The target was a bacterial four helix bundle protein.

Target sequence: MSNENLKQRTKKFALDVIKLVETLPNDRTSHVLGGQLLRAGTSVGANYRAACRARSAADFISKIGIVEEEADESSYWIELLVDAGKLEADKSGPLLDESGELVAISVGSINTARRNNARKSAKPSANRIPHSALRTPH

Starting nanobody, numbered sequentially along the chain: EVQLQESGGGLVQAGGSLRLSCAASGSVFDIFQMGWYRQAPGKQREVVAVIYSGGGTEYVDSVKGRFTISRDNAKNTVYLQMNSLKPEDTAVYYCNVVRIINGLTEEWGKGTLVTVSS

The two are predicted to dock like this:
Amino acid sequence: MSNENLKQRTKKFALDVIKLVETLPNDRTSHVLGGQLLRAGTSVGANYRAACRARSAADFISKIGIVEEEADESSYWIELLVDAGKLEADKSGPLLDESGELVAISVGSINTARRNNARKSAKPSANRIPHSALRTPH
Amino acid sequence: EVQLQESGGGLVQAGGSLRLSCAASGSVFDIFQMGWYRQAPGKQREVVAVIYSGGGTEYVDSVKGRFTISRDNAKNTVYLQMNSLKPEDTAVYYCNVVRIINGLTEEWGKGTLVTVSS
Repeated sequence: MSNENLKQRTKKFALDVIKLVETLPNDRTSHVLGGQLLRAGTSVGANYRAACRARSAADFISKIGIVEEEADESSYWIELLVDAGKLEADKSGPLLDESGELVAISVGSINTARRNNARKSAKPSANRIPHSALRTPH
Repeated sequence: EVQLQESGGGLVQAGGSLRLSCAASGSVFDIFQMGWYRQAPGKQREVVAVIYSGGGTEYVDSVKGRFTISRDNAKNTVYLQMNSLKPEDTAVYYCNVVRIINGLTEEWGKGTLVTVSS
């Protein structure tokens, strides 16, 4: 599976979240926290798909910001389930690593999109026409 | 990796038209935007036009109403229709593709020269 296809990667993340939630104990805390994890974890891919259809840099940044938030929230619910004794720590590692990577990808994408957008808004400086551009260089 | 193949540059008289094409091939997944930049001698590379995957477009003010960017998503190809060309449009025009790979990654073409004579 290619890591370059983030649509497929975020869908796999959602499926892994679903699988993990289905292993949780049948008690009230696990149902409530698992429900929160399920919503957040499945929303990552849904919002990524929306970002792939962005109509502007601002729209992209907004949509990827939601992807970042949902990935980070997924990390929080997984950690809380472990700390509450509802999920074994060694079962959570791969999903915590993946949610962390998705956060990093989202932050990096936002930063690059902002930089690219600022570069597009900059006007060429008339003072940047060097003297040599007006004469044949030797 | 992504390979960008530009075409359509050349010499044209002021008031004339050119159509630039750029085909993206290779690992062309998750394209966020495609666009055209230009660099005149002694100047910094500047954006000309950008088209987003959702269809939105942006243009530098100096080309609005004269240039039109479009894309064929099935072919991963971006076009720049340049009408009413002026000598100040003379530059090397570069195709640009931005993909989402562990963050945003830019790919650049080798450029195609457009010369507009008086």

All structures and binding effects described here were computed, and none were measured.

The first design changed the nanobody's Y to V at position 52, N to M at position 102 and G to L at position 103. It was a far poorer predicted binder than the starting sequence, which served as the reference. Y52, in CDR2, had rested against target R55, S56 and A57 and hydrogen-bonded to target K120, while N102 had bonded to target R9. Neither new side chain could supply those hydrogen bonds, a plausible cost, although no reliable complex emerged to check this.

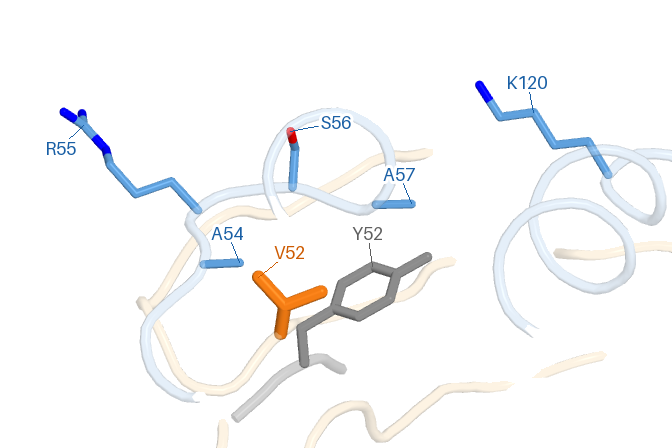
Y to V at position 52 beside target R55, S56, A57 and K120, with the old side chain gray, the new one orange and target residues blue. Dashes in these pictures mark polar contacts in a single prediction; only those that persist from model to model count as bonds in the text.

The second design combined D to E at position 30, Y to K at position 52 and G to N at position 54, and was predicted to weaken binding greatly. D30 had hydrogen-bonded to the backbone of target L6, and G54 had paired backbone to backbone with target A54. The new contacts were uncertain, but lysine at 52 removed the aromatic ring and may have been repelled by target R55 and K120.

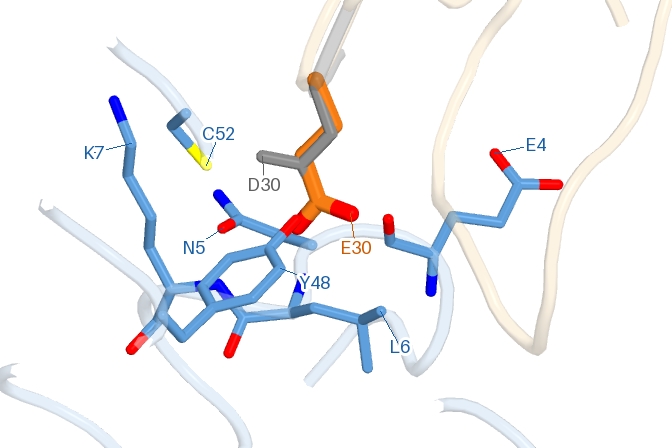
D to E at position 30, overlaid on the reference pose near target L6, K7 and Y48.

With G to A at position 56, L to V at position 104 and E to L at position 106, the modelled interface deteriorated sharply. In CDR3, L104 had nestled among target F60, S109, T112 and A113, and E106 had formed a salt bridge with target R119. G56 had only grazed the target. The variant could not be placed reliably, perhaps because valine fell short of leucine's reach and position 106 lost its charge.

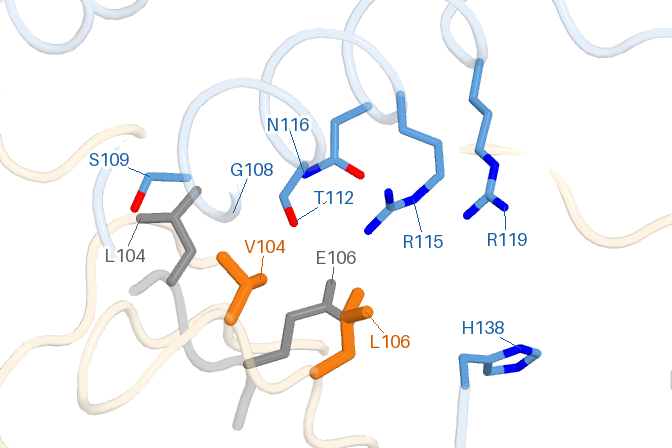
L to V at position 104 and E to L at position 106, with target S109, T112 and R119.

Next came V to A at position 98, N to F at position 102 and G to L at position 103, together predicted to impair binding. V98 and G103 had made only glancing contacts, whereas N102 had leaned on target I105 besides bonding to target R9. Trading its small polar amide for a hydrophobic ring may have hurt, though the resulting arrangement was too uncertain to tell.

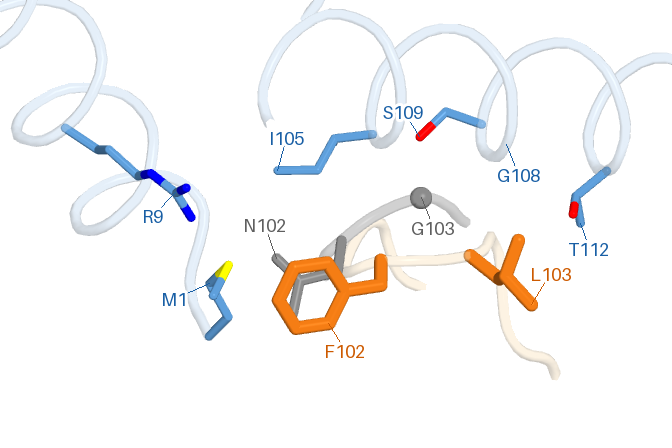
N to F at position 102 and G to L at position 103, with target R9, I105 and S109.

A design carrying F to V at position 32, N to W at position 102 and G to H at position 103 was a poorer predicted binder. The nanobody shifted. V32 kept phenylalanine's contact with target F60 and added target C52, but W102 lost the hydrogen bond to target R9, and both it and H103 merely skimmed the surface. Extra bulk in this part of CDR3 apparently bought little packing.

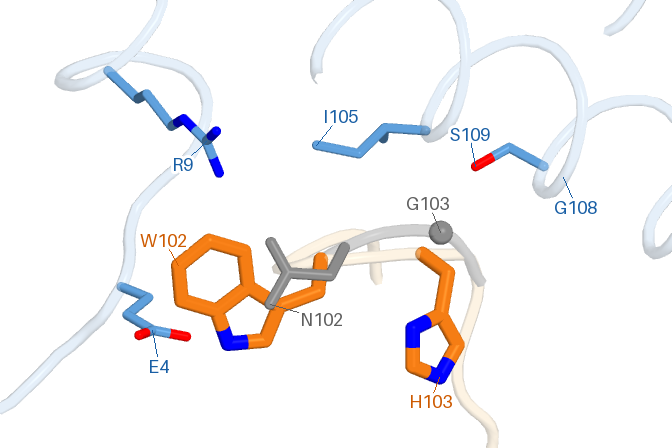
N to W at position 102 and G to H at position 103, with target E4, R9, I105 and S109.

Changing G to F at position 54 and G to R at position 56 was predicted to be highly damaging. G54 had made the backbone bond to target A54, and G56 had brushed target R55. No dependable complex was obtained. Large side chains may have crowded this close approach, and the arginine could have brought like charges together.

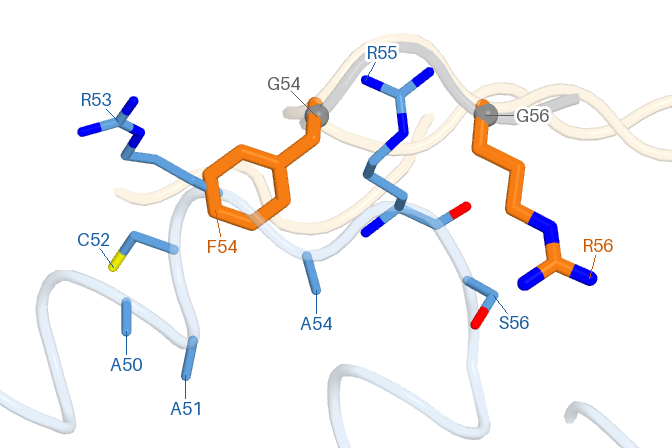
G to F at position 54 and G to R at position 56, overlaid on the reference pose near target R53, A54 and R55.

The pair F to V at position 29 and V to G at position 98 was predicted to be tolerated, with no clear change, and was not kept. Light contacts from F29 to target E4 and N5, and from V98 to target N116, vanished. As the nanobody moved, L104 and E106 gained hydrogen bonds to target S109 and N116, while E46, V50 and L104 lost their packing against target P124, K120 and F60, respectively. Gains and losses may have cancelled.

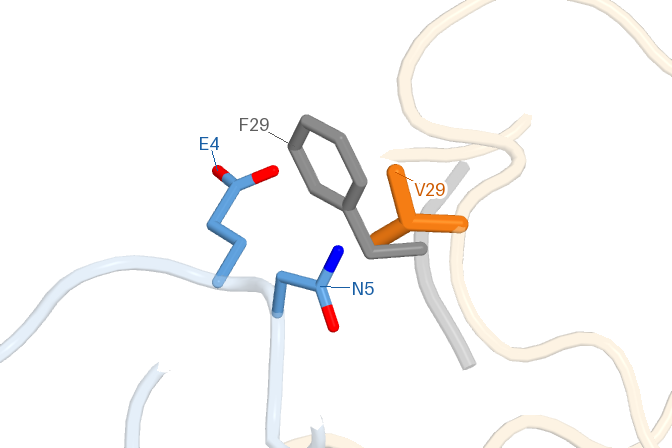
F to V at position 29, with target E4 and N5.

Another design introduced D to Y at position 30, E to L at position 58 and I to M at position 100. It was a much poorer predicted binder, with no trustworthy placement. E58 had formed a salt bridge with target K120, which leucine could not replace. I100 had sat against target L6, Y48 and F60, and D30 had bonded to the backbone of that same leucine. Disturbing any of these sites could have contributed.

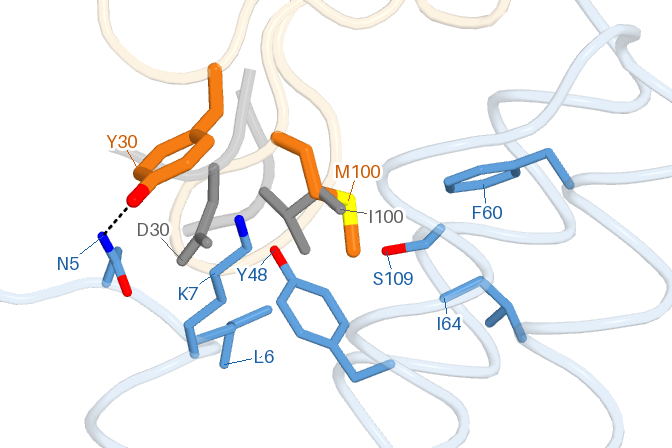
I to M at position 100 and D to Y at position 30, with target L6, K7, Y48 and F60.

Mutating F to P at position 32, V to A at position 50 and S to R at position 53 was predicted to impair binding severely. F32 had touched target F60, V50 had lain against target K120, and S53 had hydrogen-bonded to the backbone of target C52. The new contacts could not be established. Proline may have distorted CDR1, alanine offered less packing surface, and arginine added positive charge near a basic stretch of the target.

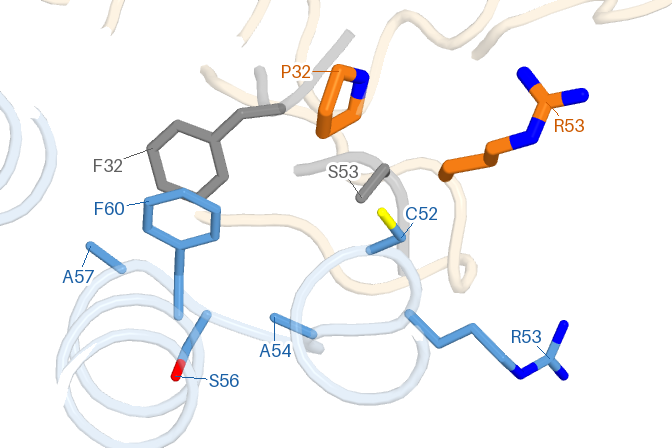
S to R at position 53 and F to P at position 32, with target C52, R53 and F60.

With F to Y at position 32 and T to R at position 105, the modelled interface improved greatly, and this design became the reference. Y32 lay against target F60 as phenylalanine had, and neither residue at 105 made a lasting target contact. The nanobody repositioned, and N102 lost its hydrogen bond to target R9. These contacts did not explain the gain, and neither mutation could be credited alone.

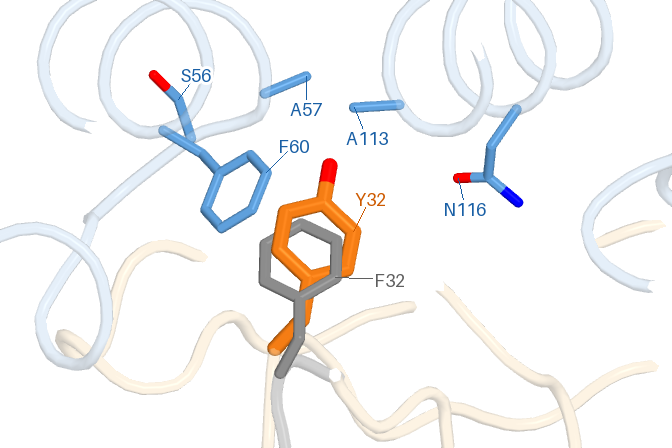
F to Y at position 32, with target A57, F60 and N116.

On that background, Y to R at position 32, Y to Q at position 52 and G to D at position 54 were predicted to weaken binding drastically. They removed the rings that had met target F60 and target R55 to A57, and put a charged side chain on the residue that had bonded to target A54. Lost aromatic packing was a reasonable suspect, though no convincing bound structure emerged.

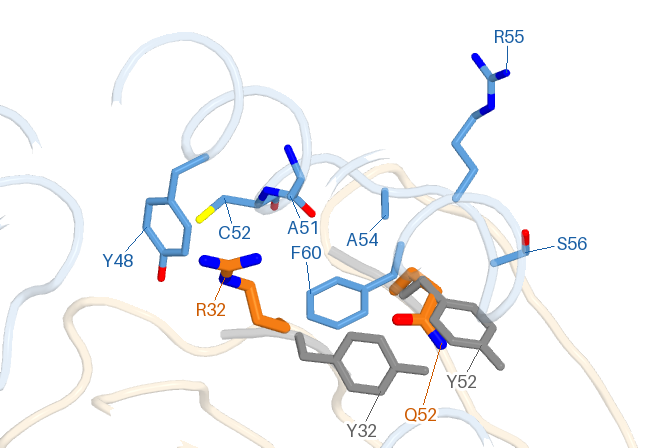
Y to Q at position 52 and Y to R at position 32, overlaid on the reference pose near target R55, S56 and F60.

The combination of G to A at position 54 and I to N at position 100 gave a far poorer predicted binder. In a shifted complex, the new alanine kept the backbone bond and added packing against target R53 and R55. N100 still touched target L6 and gained a hydrogen bond to target S109, but lost target Y48 and F60. Elsewhere, Q33 and N102 gained hydrogen bonds to target K120 and R9. Uncovering the aromatic patch may have outweighed all these additions, although the two mutations were not tested separately.

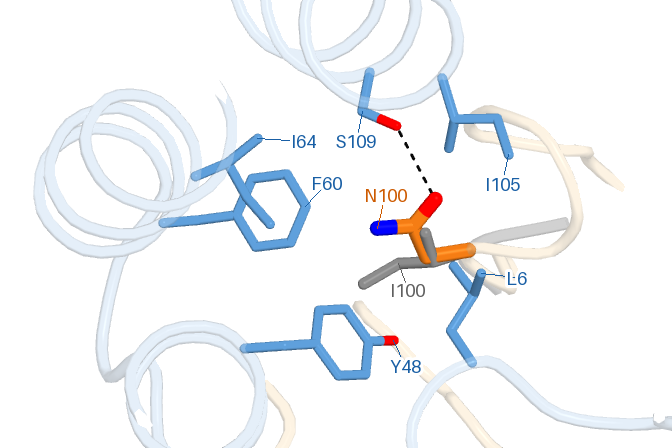
I to N at position 100, with target L6, Y48, F60 and S109.

Changing S to G at position 53, R to L at position 99 and I to V at position 101 was predicted to strengthen binding, and all three entered the reference. G53 gave up serine's hydrogen bond to target C52, V101 lightly touched target L6, and position 99 still had no stable target contact. In CDR1, F29 stopped packing against target N5, while D30 exchanged its bond to target L6 for a salt bridge with target K7 and packing against target K7 and C52. The benefit may therefore have been indirect.

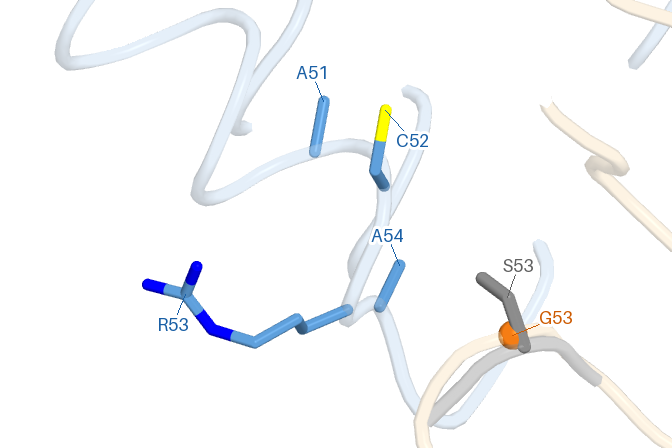
S to G at position 53, with target C52, R53 and A54.

After Y to N at position 32 and Q to D at position 33, the modelled interface deteriorated severely. In the reference, Y32 had rested on target F60 and Q33 had hydrogen-bonded to target N116. The variant's placement was unreliable, but asparagine lacked the ring, and the shorter, charged aspartate may have failed to reproduce glutamine's bond.

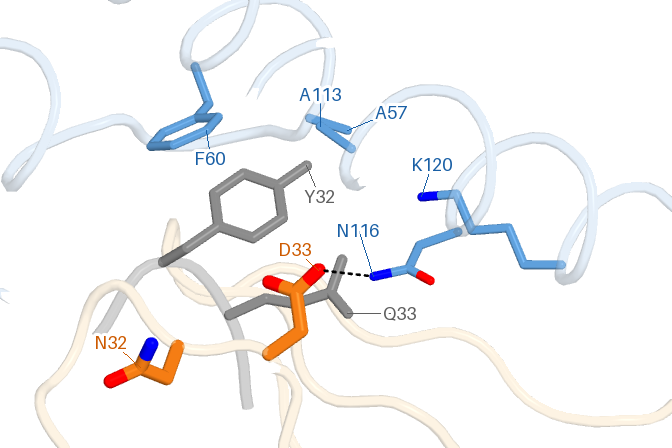
Q to D at position 33 and Y to N at position 32, with target F60, N116 and K120.

A design with F to S at position 29 and V to I at position 101 left predicted binding about the same, so the reference stood. F29's packing against target N3 and V101's light touch on target L6 both gave way to faint contacts with target E4. Neither position seemed to depend much on its exact side chain.

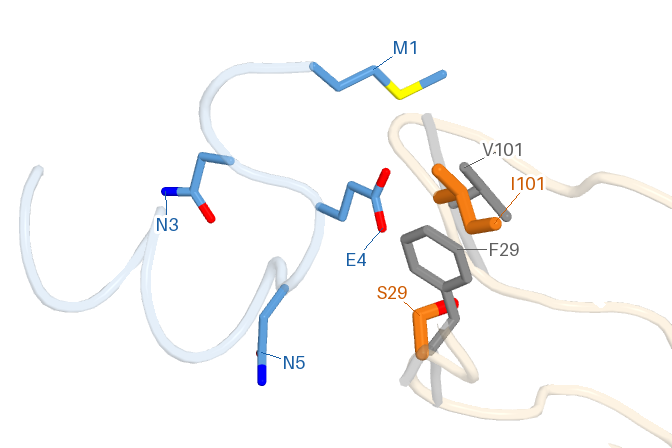
F to S at position 29 and V to I at position 101, with target N3, E4 and N5.

The best design overall carried F to Y at position 32, S to G at position 53, R to L at position 99, I to V at position 101 and T to R at position 105. It was a far better predicted binder than the start, with a confidently modelled interface.

Its sequence: EVQLQESGGGLVQAGGSLRLSCAASGSVFDIYQMGWYRQAPGKQREVVAVIYGGGGTEYVDSVKGRFTISRDNAKNTVYLQMNSLKPEDTAVYYCNVVLIVNGLREEWGKGTLVTVSS

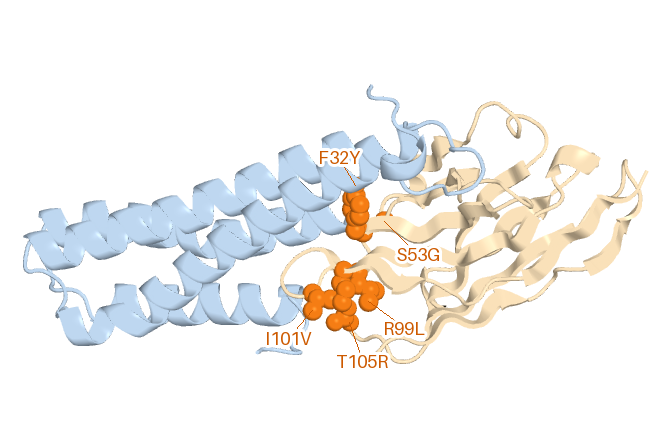
The whole final complex, with the target pale blue, the nanobody pale orange and side chains that differ from the start as orange spheres.

For this target, the predictions favored a hydrophobic center around target F60 and Y48, built from the nanobody's I100, L104 and an aromatic residue at 32, tyrosine in the best design. In CDR2 they favored Y52 against target R55 to A57, with glycine at 54 making the backbone bond. Around these, acidic D30, E58 and E106 met target K7, K120 and R119, and the amides of Q33 and N102 bonded to target N116 and R9 in the final model. Positions 29 and 101 looked more forgiving.

The predictions disfavored designs that removed the rings at 32 or 52, made 100 polar, replaced the acids at 58 or 106 with leucine, or added bulk at 54, 56, 102 or 103. Because every design changed several residues at once, each of these preferences remained an inference from combinations.